Side-chain replacements in a nanobody against ClpS

The target is ClpS from Cyanobacteriota, an adapter protein that delivers substrates to the ATP-dependent Clp protease. The site considered here consists of helices and an adjoining loop, and it mixes aromatic and aliphatic side chains with polar and acidic ones.

The target sequence is: MSTAPTVTPERSNQTVRKTYPNYKVIVLNDDFNTFQHVAECLVKYIPGMTGDLAWDLTNQVHYEGQAIVWVGPQEPAELYHQQLRRAGLTMAPLEAA

The binder is a nanobody (VHH) with this starting sequence: DVQLVESGGGLVQPGGSLRLSCAASGFTFSDYIMSWFRQAPGKEREFIGAIIPRGDLTYYAVSEKGRFTISRDNSKNTLYLQMNSLRPEDTAVYYCAAIDDRYFDPRPGDFDYWGQGTLVTVSS

This is the structural model for those sequences.
């Protein structure tokens, strides 16, 4: 009489998730853009951007000189950075976090 | 001369609705962020919300979300506040205010122009 072997799980990475380098898309304060233009650009180009968050981030740009408006994988970060820059916003250089 | 003139205030029962208007003249209305404030007896003036010049983006104080709607009609130089589900604690003088389309803190001292206010009374 034989019994099936008992398999003991290897040391698990309990919630192994692939991680990729994150990039921060950062808008800088400038003397050229209006509140309206900055806030509208954030809503238009940054996915998931709500009106309330765009408003808060635009105020942060004014008061703190900059705001992180998106964080994530490199390819989308490059796209959003480029779109905001082409819309006339002043952008920090895009670099890995 | 710059003028902001609120209208539409009055007596309303709890649970009722009211629409306030603010007629603007003397400046380029379509270049301004417009806001509503209110002041209840014995309290400081309280920010309600703001709307950008184009009118498609609004911001509300957390306590007012869901009951109040700010809108504007730039062709009529008029700002609106739609108030629903009114409560006795909404009794206050309601003011419209204007600030140039720049970065701003929603504090009363930052606004360029103010109306004289319209009284809203919600009877208990």

Residues are numbered sequentially along each chain, without an antibody numbering scheme. All structures and binding changes described here are computational predictions, not experimental observations.

In the starting complex, Ile33 of the nanobody's CDR1, Ile52 of CDR2 and Phe104 of CDR3 lie against target Phe35 and Trp55. Nearby, binder Arg54 and Asp101 form hydrogen bonds with target Gln36. Each mutant is made from the best design so far, called the incumbent, and is compared with it.

The first mutant has tryptophan in place of Tyr59 in CDR2, and it is predicted to weaken binding. The tyrosine rests against target Asp52 and Trp55, whereas the tryptophan version cannot be placed reliably on the target. The larger ring may fit poorly beside Trp55, although there are no dependable new contacts to confirm this. The starting design remains the incumbent.

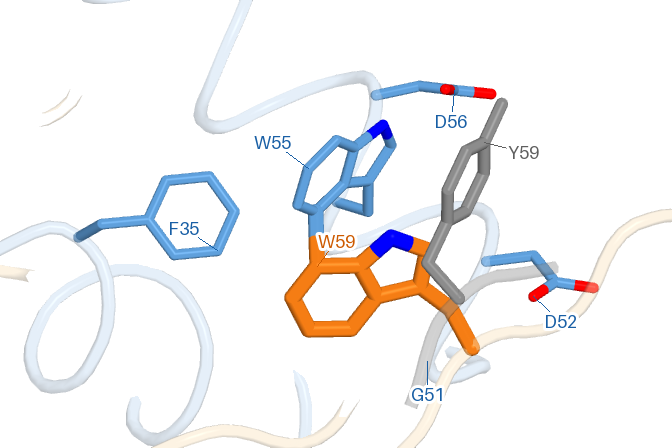
Tryptophan in place of Tyr59 is shown near target Asp52, Trp55 and Asp56, with the old side chain in gray, the new one in orange and the target residues in blue. These views use one predicted model apiece and draw its polar contacts as dashes; only those that persist from model to model count as bonds in the text.

With serine in place of Arg54 in CDR2 and leucine in place of Asp100 in CDR3, computed binding goes up. Position 54 keeps its backbone hydrogen bond to target Gln36 and trades a salt bridge with target Glu40 for a hydrogen bond to the same residue. Position 100 has no lasting contact with the target before or after. Elsewhere, binder Asp101 gains a hydrogen bond to the backbone of target Phe35, and binder Leu57 loses contact with target Gly51. Because the replacements come together, neither can take the credit alone. Both are carried forward in the new incumbent.

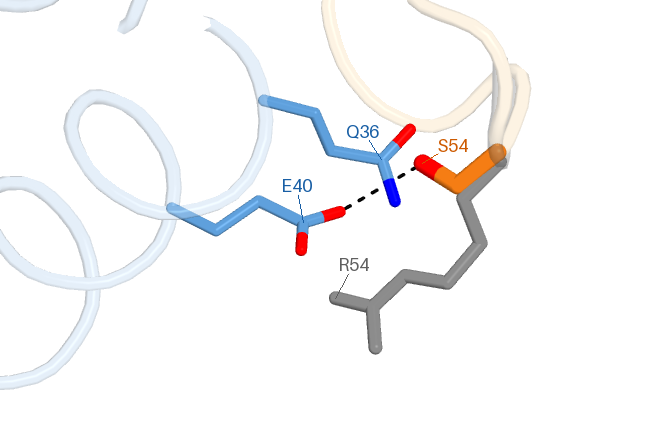
Serine in place of Arg54 is shown with target Gln36 and Glu40.

Tyrosine in place of Asp101 in CDR3 is predicted to be strongly deleterious. The aspartate sits against target Thr34 and Gln36 and forms hydrogen bonds with the backbone of Phe35 and Gln36, at the start of a helix. With tyrosine, the model finds no convincing arrangement of the complex. A carboxylate suits the exposed amide groups at the beginning of a helix, and a bulky neutral ring probably cannot do the same job. Asp101 stays.

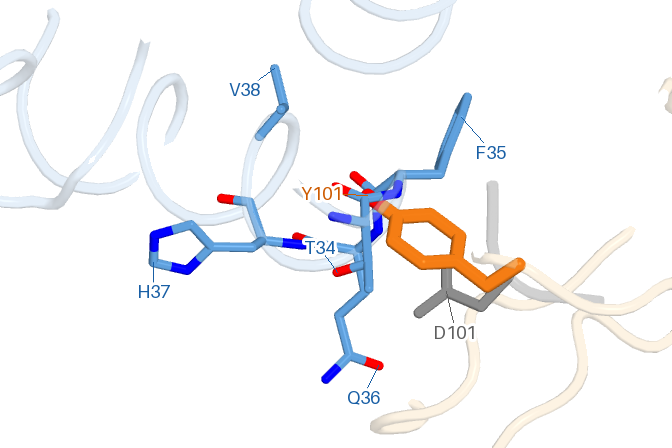
Tyrosine in place of Asp101 is overlaid on the earlier design's pose, beside target Thr34, Phe35 and Gln36.

Computed binding goes down with glycine in place of Ser54. The backbone hydrogen bond to target Gln36 survives, since it needs no side chain, but the bond to target Glu40 disappears with the hydroxyl. That loss is a likely cause, and glycine may also make the loop more flexible. The incumbent keeps its serine.

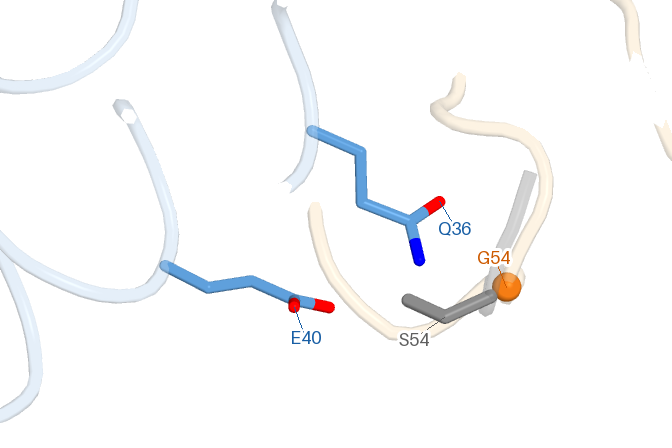
Glycine in place of Ser54 is shown next to target Gln36 and Glu40.

Glycine in place of Arg102 in CDR3 is predicted to be neutral. The arginine only grazes target Thr34 and Phe35, and the glycine retains a faint contact with Phe35, while binder Asp101 gains a hydrogen bond to Thr34. In this incumbent the long side chain seems to contribute little, or the new bond offsets its removal. The replacement is not adopted.

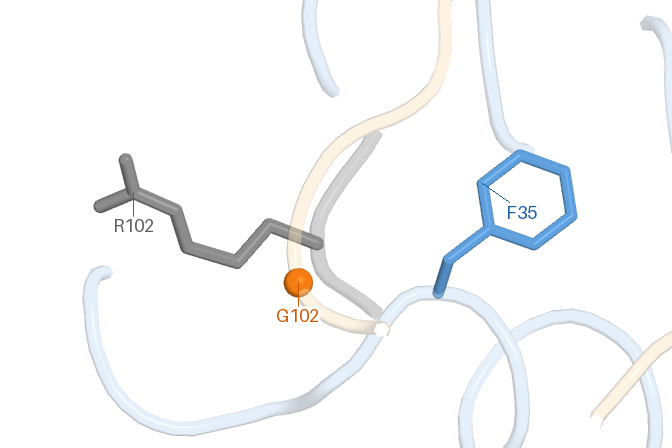
Glycine in place of Arg102 is shown with target Phe35.

The next mutant combines phenylalanine in place of Leu57 with leucine in place of Thr58, both in CDR2, and is predicted to destabilize the complex greatly. Leu57 fits against a nonpolar patch formed by target Ala39, Val43 and Trp55, while Thr58 only brushes target Asp52 and Trp55. The mutant's position on the target is uncertain. An aromatic ring may be too bulky for the space that leucine fills, but the change at 58 could also disturb the loop. Neither is kept.

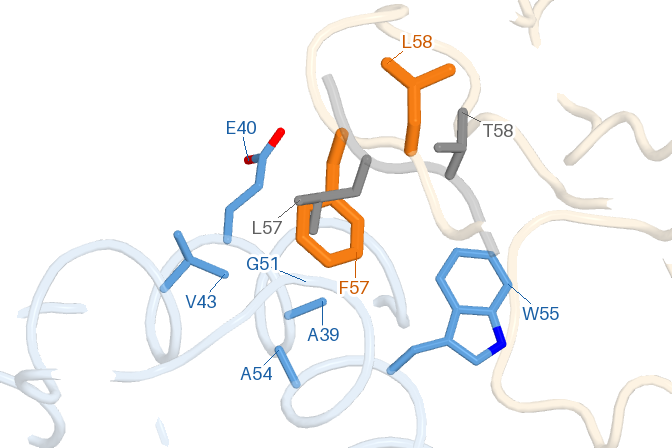
Phenylalanine in place of Leu57 and leucine in place of Thr58 are shown near target Ala39, Val43 and Trp55.

Glutamine in place of Ile52, together with serine in place of Asp101, sends computed binding sharply down. Ile52 nestles among target Phe35, Gln36, Glu40 and Trp55, and Asp101 holds the backbone at the start of the target helix. No trustworthy complex emerges for the mutant. It gives up both a hydrophobic side chain and a charged hydrogen-bond acceptor, so this comparison cannot divide the cost between them. The incumbent stands.

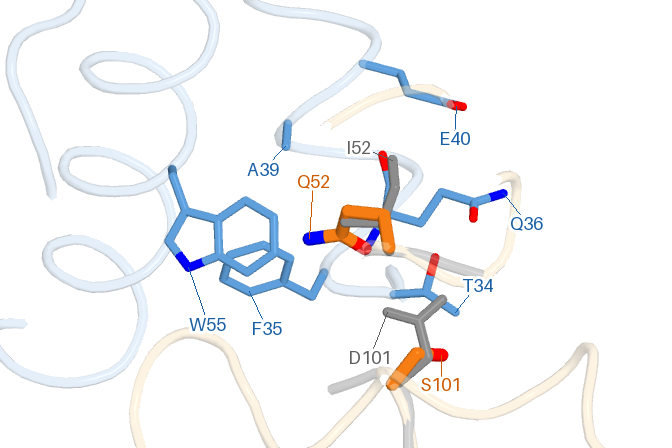
Glutamine in place of Ile52 and serine in place of Asp101 are overlaid on the earlier design's pose, with target Thr34, Phe35, Gln36 and Trp55.

Leucine in place of Ser54 is predicted to weaken binding. The backbone still bonds to target Gln36, and binder Leu57 regains its contact with target Gly51, but the hydrogen bond to target Glu40 is gone. Glycine and leucine differ widely in size, yet both lose this bond and both fall behind serine. This suggests that the position benefits from a polar partner for Glu40, and Ser54 is retained.

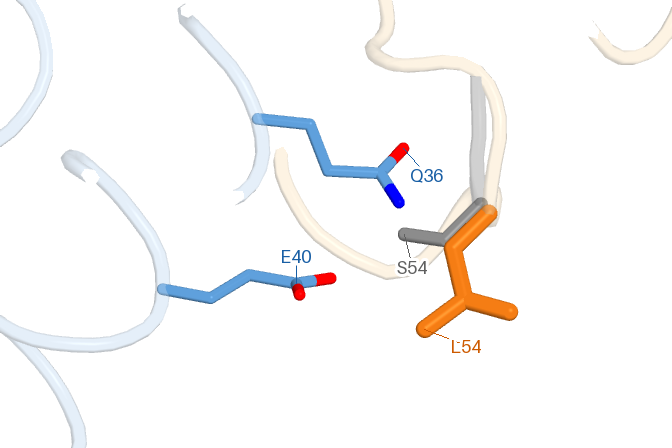
Leucine in place of Ser54 is shown beside target Gln36 and Glu40.

A mutant with leucine in place of Ala50 and tryptophan in place of Tyr59 is predicted to be highly deleterious. In the incumbent, both of these CDR2 residues touch target Trp55, and Tyr59 also forms a hydrogen bond with target Asp56. The model cannot settle on a binding mode for the mutant, perhaps because the enlarged side chains crowd Trp55. The drop is larger than for tryptophan alone, but the incumbent has changed since then, so the effect of leucine is not cleanly isolated. Both are discarded.

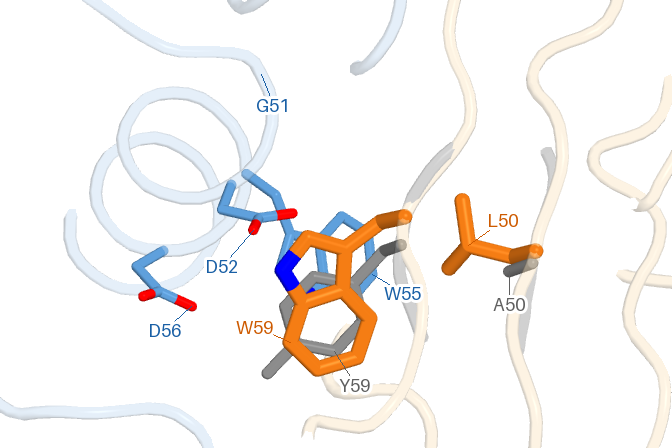
Tryptophan in place of Tyr59 and leucine in place of Ala50 are shown with target Asp52, Trp55 and Asp56.

In CDR3, proline in place of Arg102 and aspartate in place of Tyr103 are together predicted to weaken binding severely. Arg102 makes only glancing contact in the incumbent, while Tyr103 leans on target His62. The new contacts cannot be assigned with confidence. Proline restricts the backbone, and aspartate exchanges an aromatic surface for a negative charge near an acidic target loop, so either could be responsible. The incumbent is unchanged.

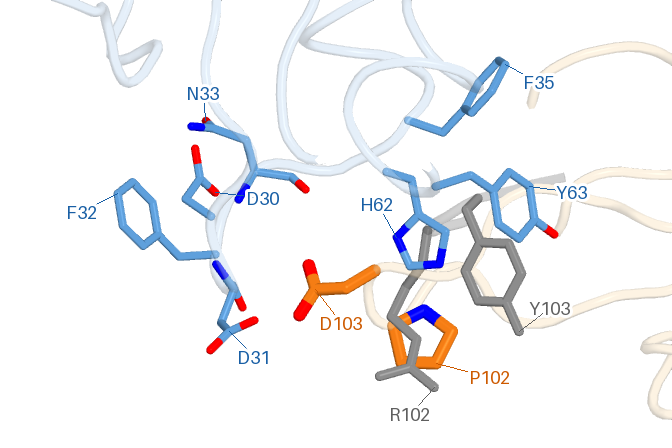
Aspartate in place of Tyr103 and proline in place of Arg102 are overlaid on the earlier design's pose, near target Asp30, Asp31, Phe35 and His62.

Threonine in place of Arg102 leaves computed binding about level. Like glycine, it just skims target Phe35, and this time binder Asp101 loses its packing against target Thr34 at no evident cost. The result supports the view that this incumbent depends little on the arginine side chain. With nothing gained, Arg102 stays.

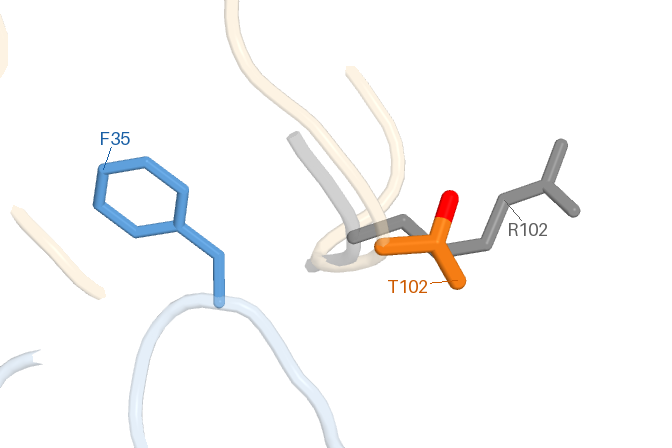
Threonine in place of Arg102 is shown next to target Phe35.

Tyrosine in place of Phe104 in CDR3 is predicted to be neutral. The phenylalanine lies against target Phe35 and Trp55, whereas the tyrosine makes only light contact with target Phe35 and His62. Less aromatic packing would ordinarily suggest a penalty, so the contacts do not explain this outcome. The incumbent keeps Phe104.

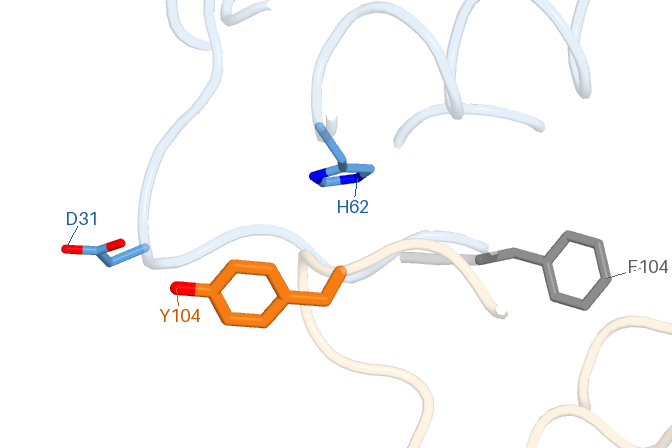
Tyrosine in place of Phe104 is shown with target Asp31 and His62, with the old binder overlaid on the new pose.

Glutamine in place of Ile52, now on its own, is predicted to destabilize the complex greatly. The isoleucine's contacts with target Phe35, Gln36, Glu40 and Trp55 give way to a complex too uncertain to interpret. A polar amide is probably a poor substitute for a branched hydrocarbon beside these aromatic rings. This replacement is thus enough for a large predicted loss, which leaves open what serine at 101 contributes to the earlier pair. Ile52 is retained.

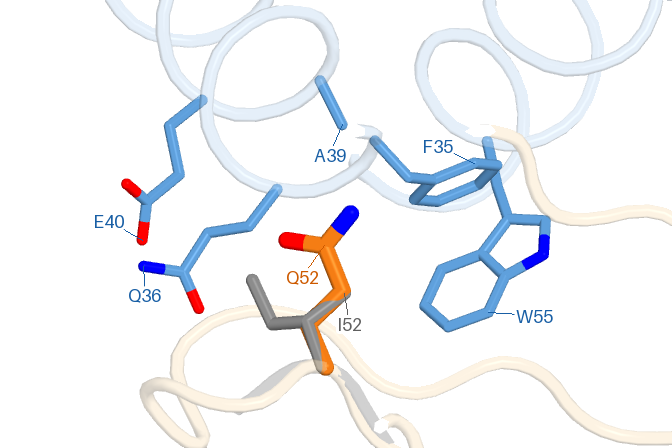
Glutamine in place of Ile52 is overlaid on the earlier design's pose, among target Phe35, Gln36, Glu40 and Trp55.

With lysine in place of Leu57, computed binding goes down steeply. Leucine covers target Ala39, Val43 and Trp55, and the lysine mutant has no well-defined position on the target. Although the site has several acidic residues, this patch is nonpolar, and burying a charge against it is likely to be costly. The replacement is dropped.

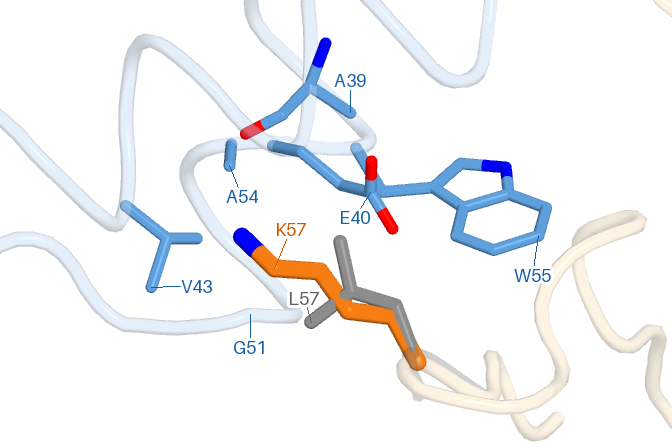
Lysine in place of Leu57 is overlaid on the earlier design's pose, near target Ala39, Glu40, Val43 and Trp55.

Tyrosine in place of Ile52, paired with valine in place of Asp105 in CDR3, is predicted to be deleterious. Ile52 occupies the space by target Phe35 and Trp55, and Asp105 rests on target Tyr63. The mutant yields no reliable geometry. Tyrosine may be too large or too polar for position 52, but the valine's share is unknown. Neither is carried forward.

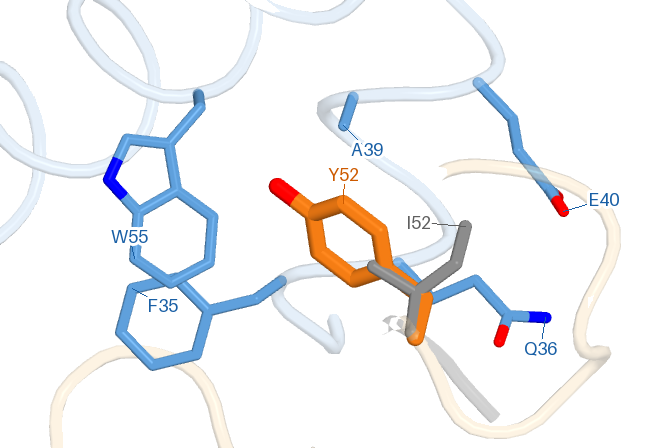
Tyrosine in place of Ile52 is shown with target Phe35, Gln36, Glu40 and Trp55.

Serine in place of Asp110 in CDR3 is predicted to strengthen binding greatly. Neither residue makes a persistent contact with the target, so direct contacts do not account for the gain. Removing a negative charge may ease repulsion from the acidic site, or it may alter the conformation that CDR3 prefers. This mutant becomes the incumbent.

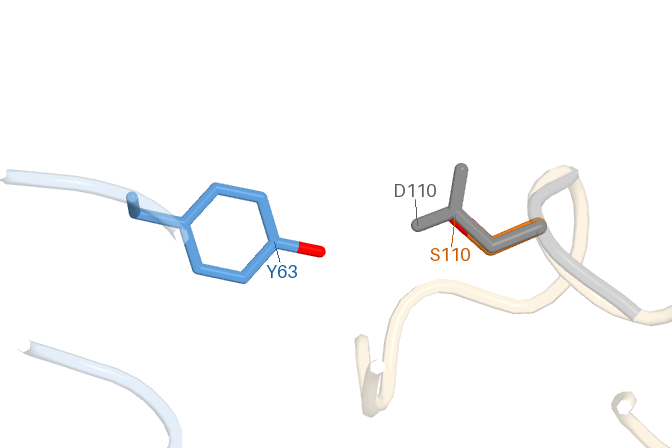
Serine in place of Asp110 is shown with target Tyr63.

Phenylalanine in place of Arg102 is predicted to weaken binding greatly. In the current incumbent, the arginine forms hydrogen bonds with the backbone of target Asp31 and Asn33, and with phenylalanine the nanobody can no longer be positioned with confidence. The neutral glycine and threonine results come from an incumbent that lacks these bonds. The arginine may therefore matter more now, or the position may accept small residues while excluding a rigid ring. Arg102 stays.

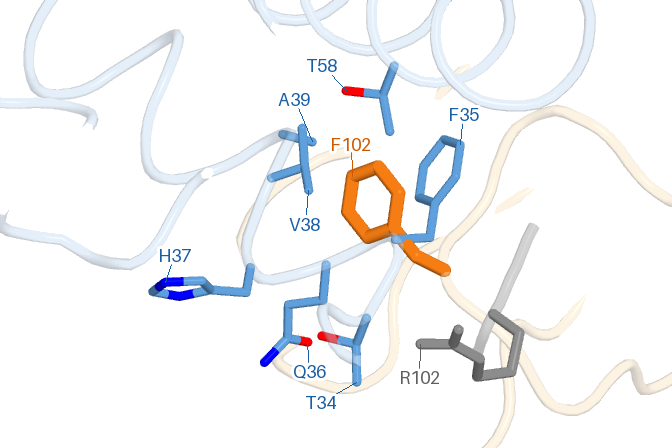
Phenylalanine in place of Arg102 is overlaid on the earlier design's pose, near target Thr34, Phe35 and Gln36.

The best design of the series has serine in place of Arg54, leucine in place of Asp100 and serine in place of Asp110. It is predicted to bind far more strongly than the starting design, and its interface is modelled with confidence.

Its sequence is: DVQLVESGGGLVQPGGSLRLSCAASGFTFSDYIMSWFRQAPGKEREFIGAIIPSGDLTYYAVSEKGRFTISRDNSKNTLYLQMNSLRPEDTAVYYCAAILDRYFDPRPGSFDYWGQGTLVTVSS

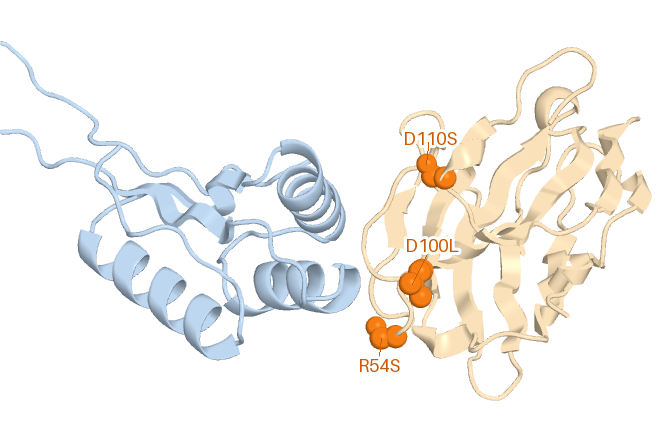
The whole final complex is shown with the target in pale blue, the binder in pale orange and the side chains that differ from the start as orange spheres.

Against this target, the predictions favor a closely fitted hydrophobic center. Binder Ile33, Ile52 and Phe104 meet target Phe35 and Trp55, with binder Ala50 and Tyr59 also against Trp55 and binder Leu57 over target Ala39 and Val43. Medium-sized aliphatic side chains are favored at 52 and 57, and tyrosine is preferred to tryptophan at 59, where it can bond to target Asp56. Position 104 accepts either phenylalanine or tyrosine, and binder Tyr103 adds a ring against target His62.

Around that center, the predictions favor specific polar partners: aspartate at 101 for the backbone of target Phe35 and Gln36, a hydrogen-bond donor such as serine at 54 for target Glu40 and, alongside Ser110, arginine at 102 for the backbone of the target loop. They also favor serine over aspartate at 110, even without a steady contact there. They argue against a polar amide at 52, a positive charge at 57, aromatic rings at 101 or 102 and, more tentatively, added bulk around target Trp55.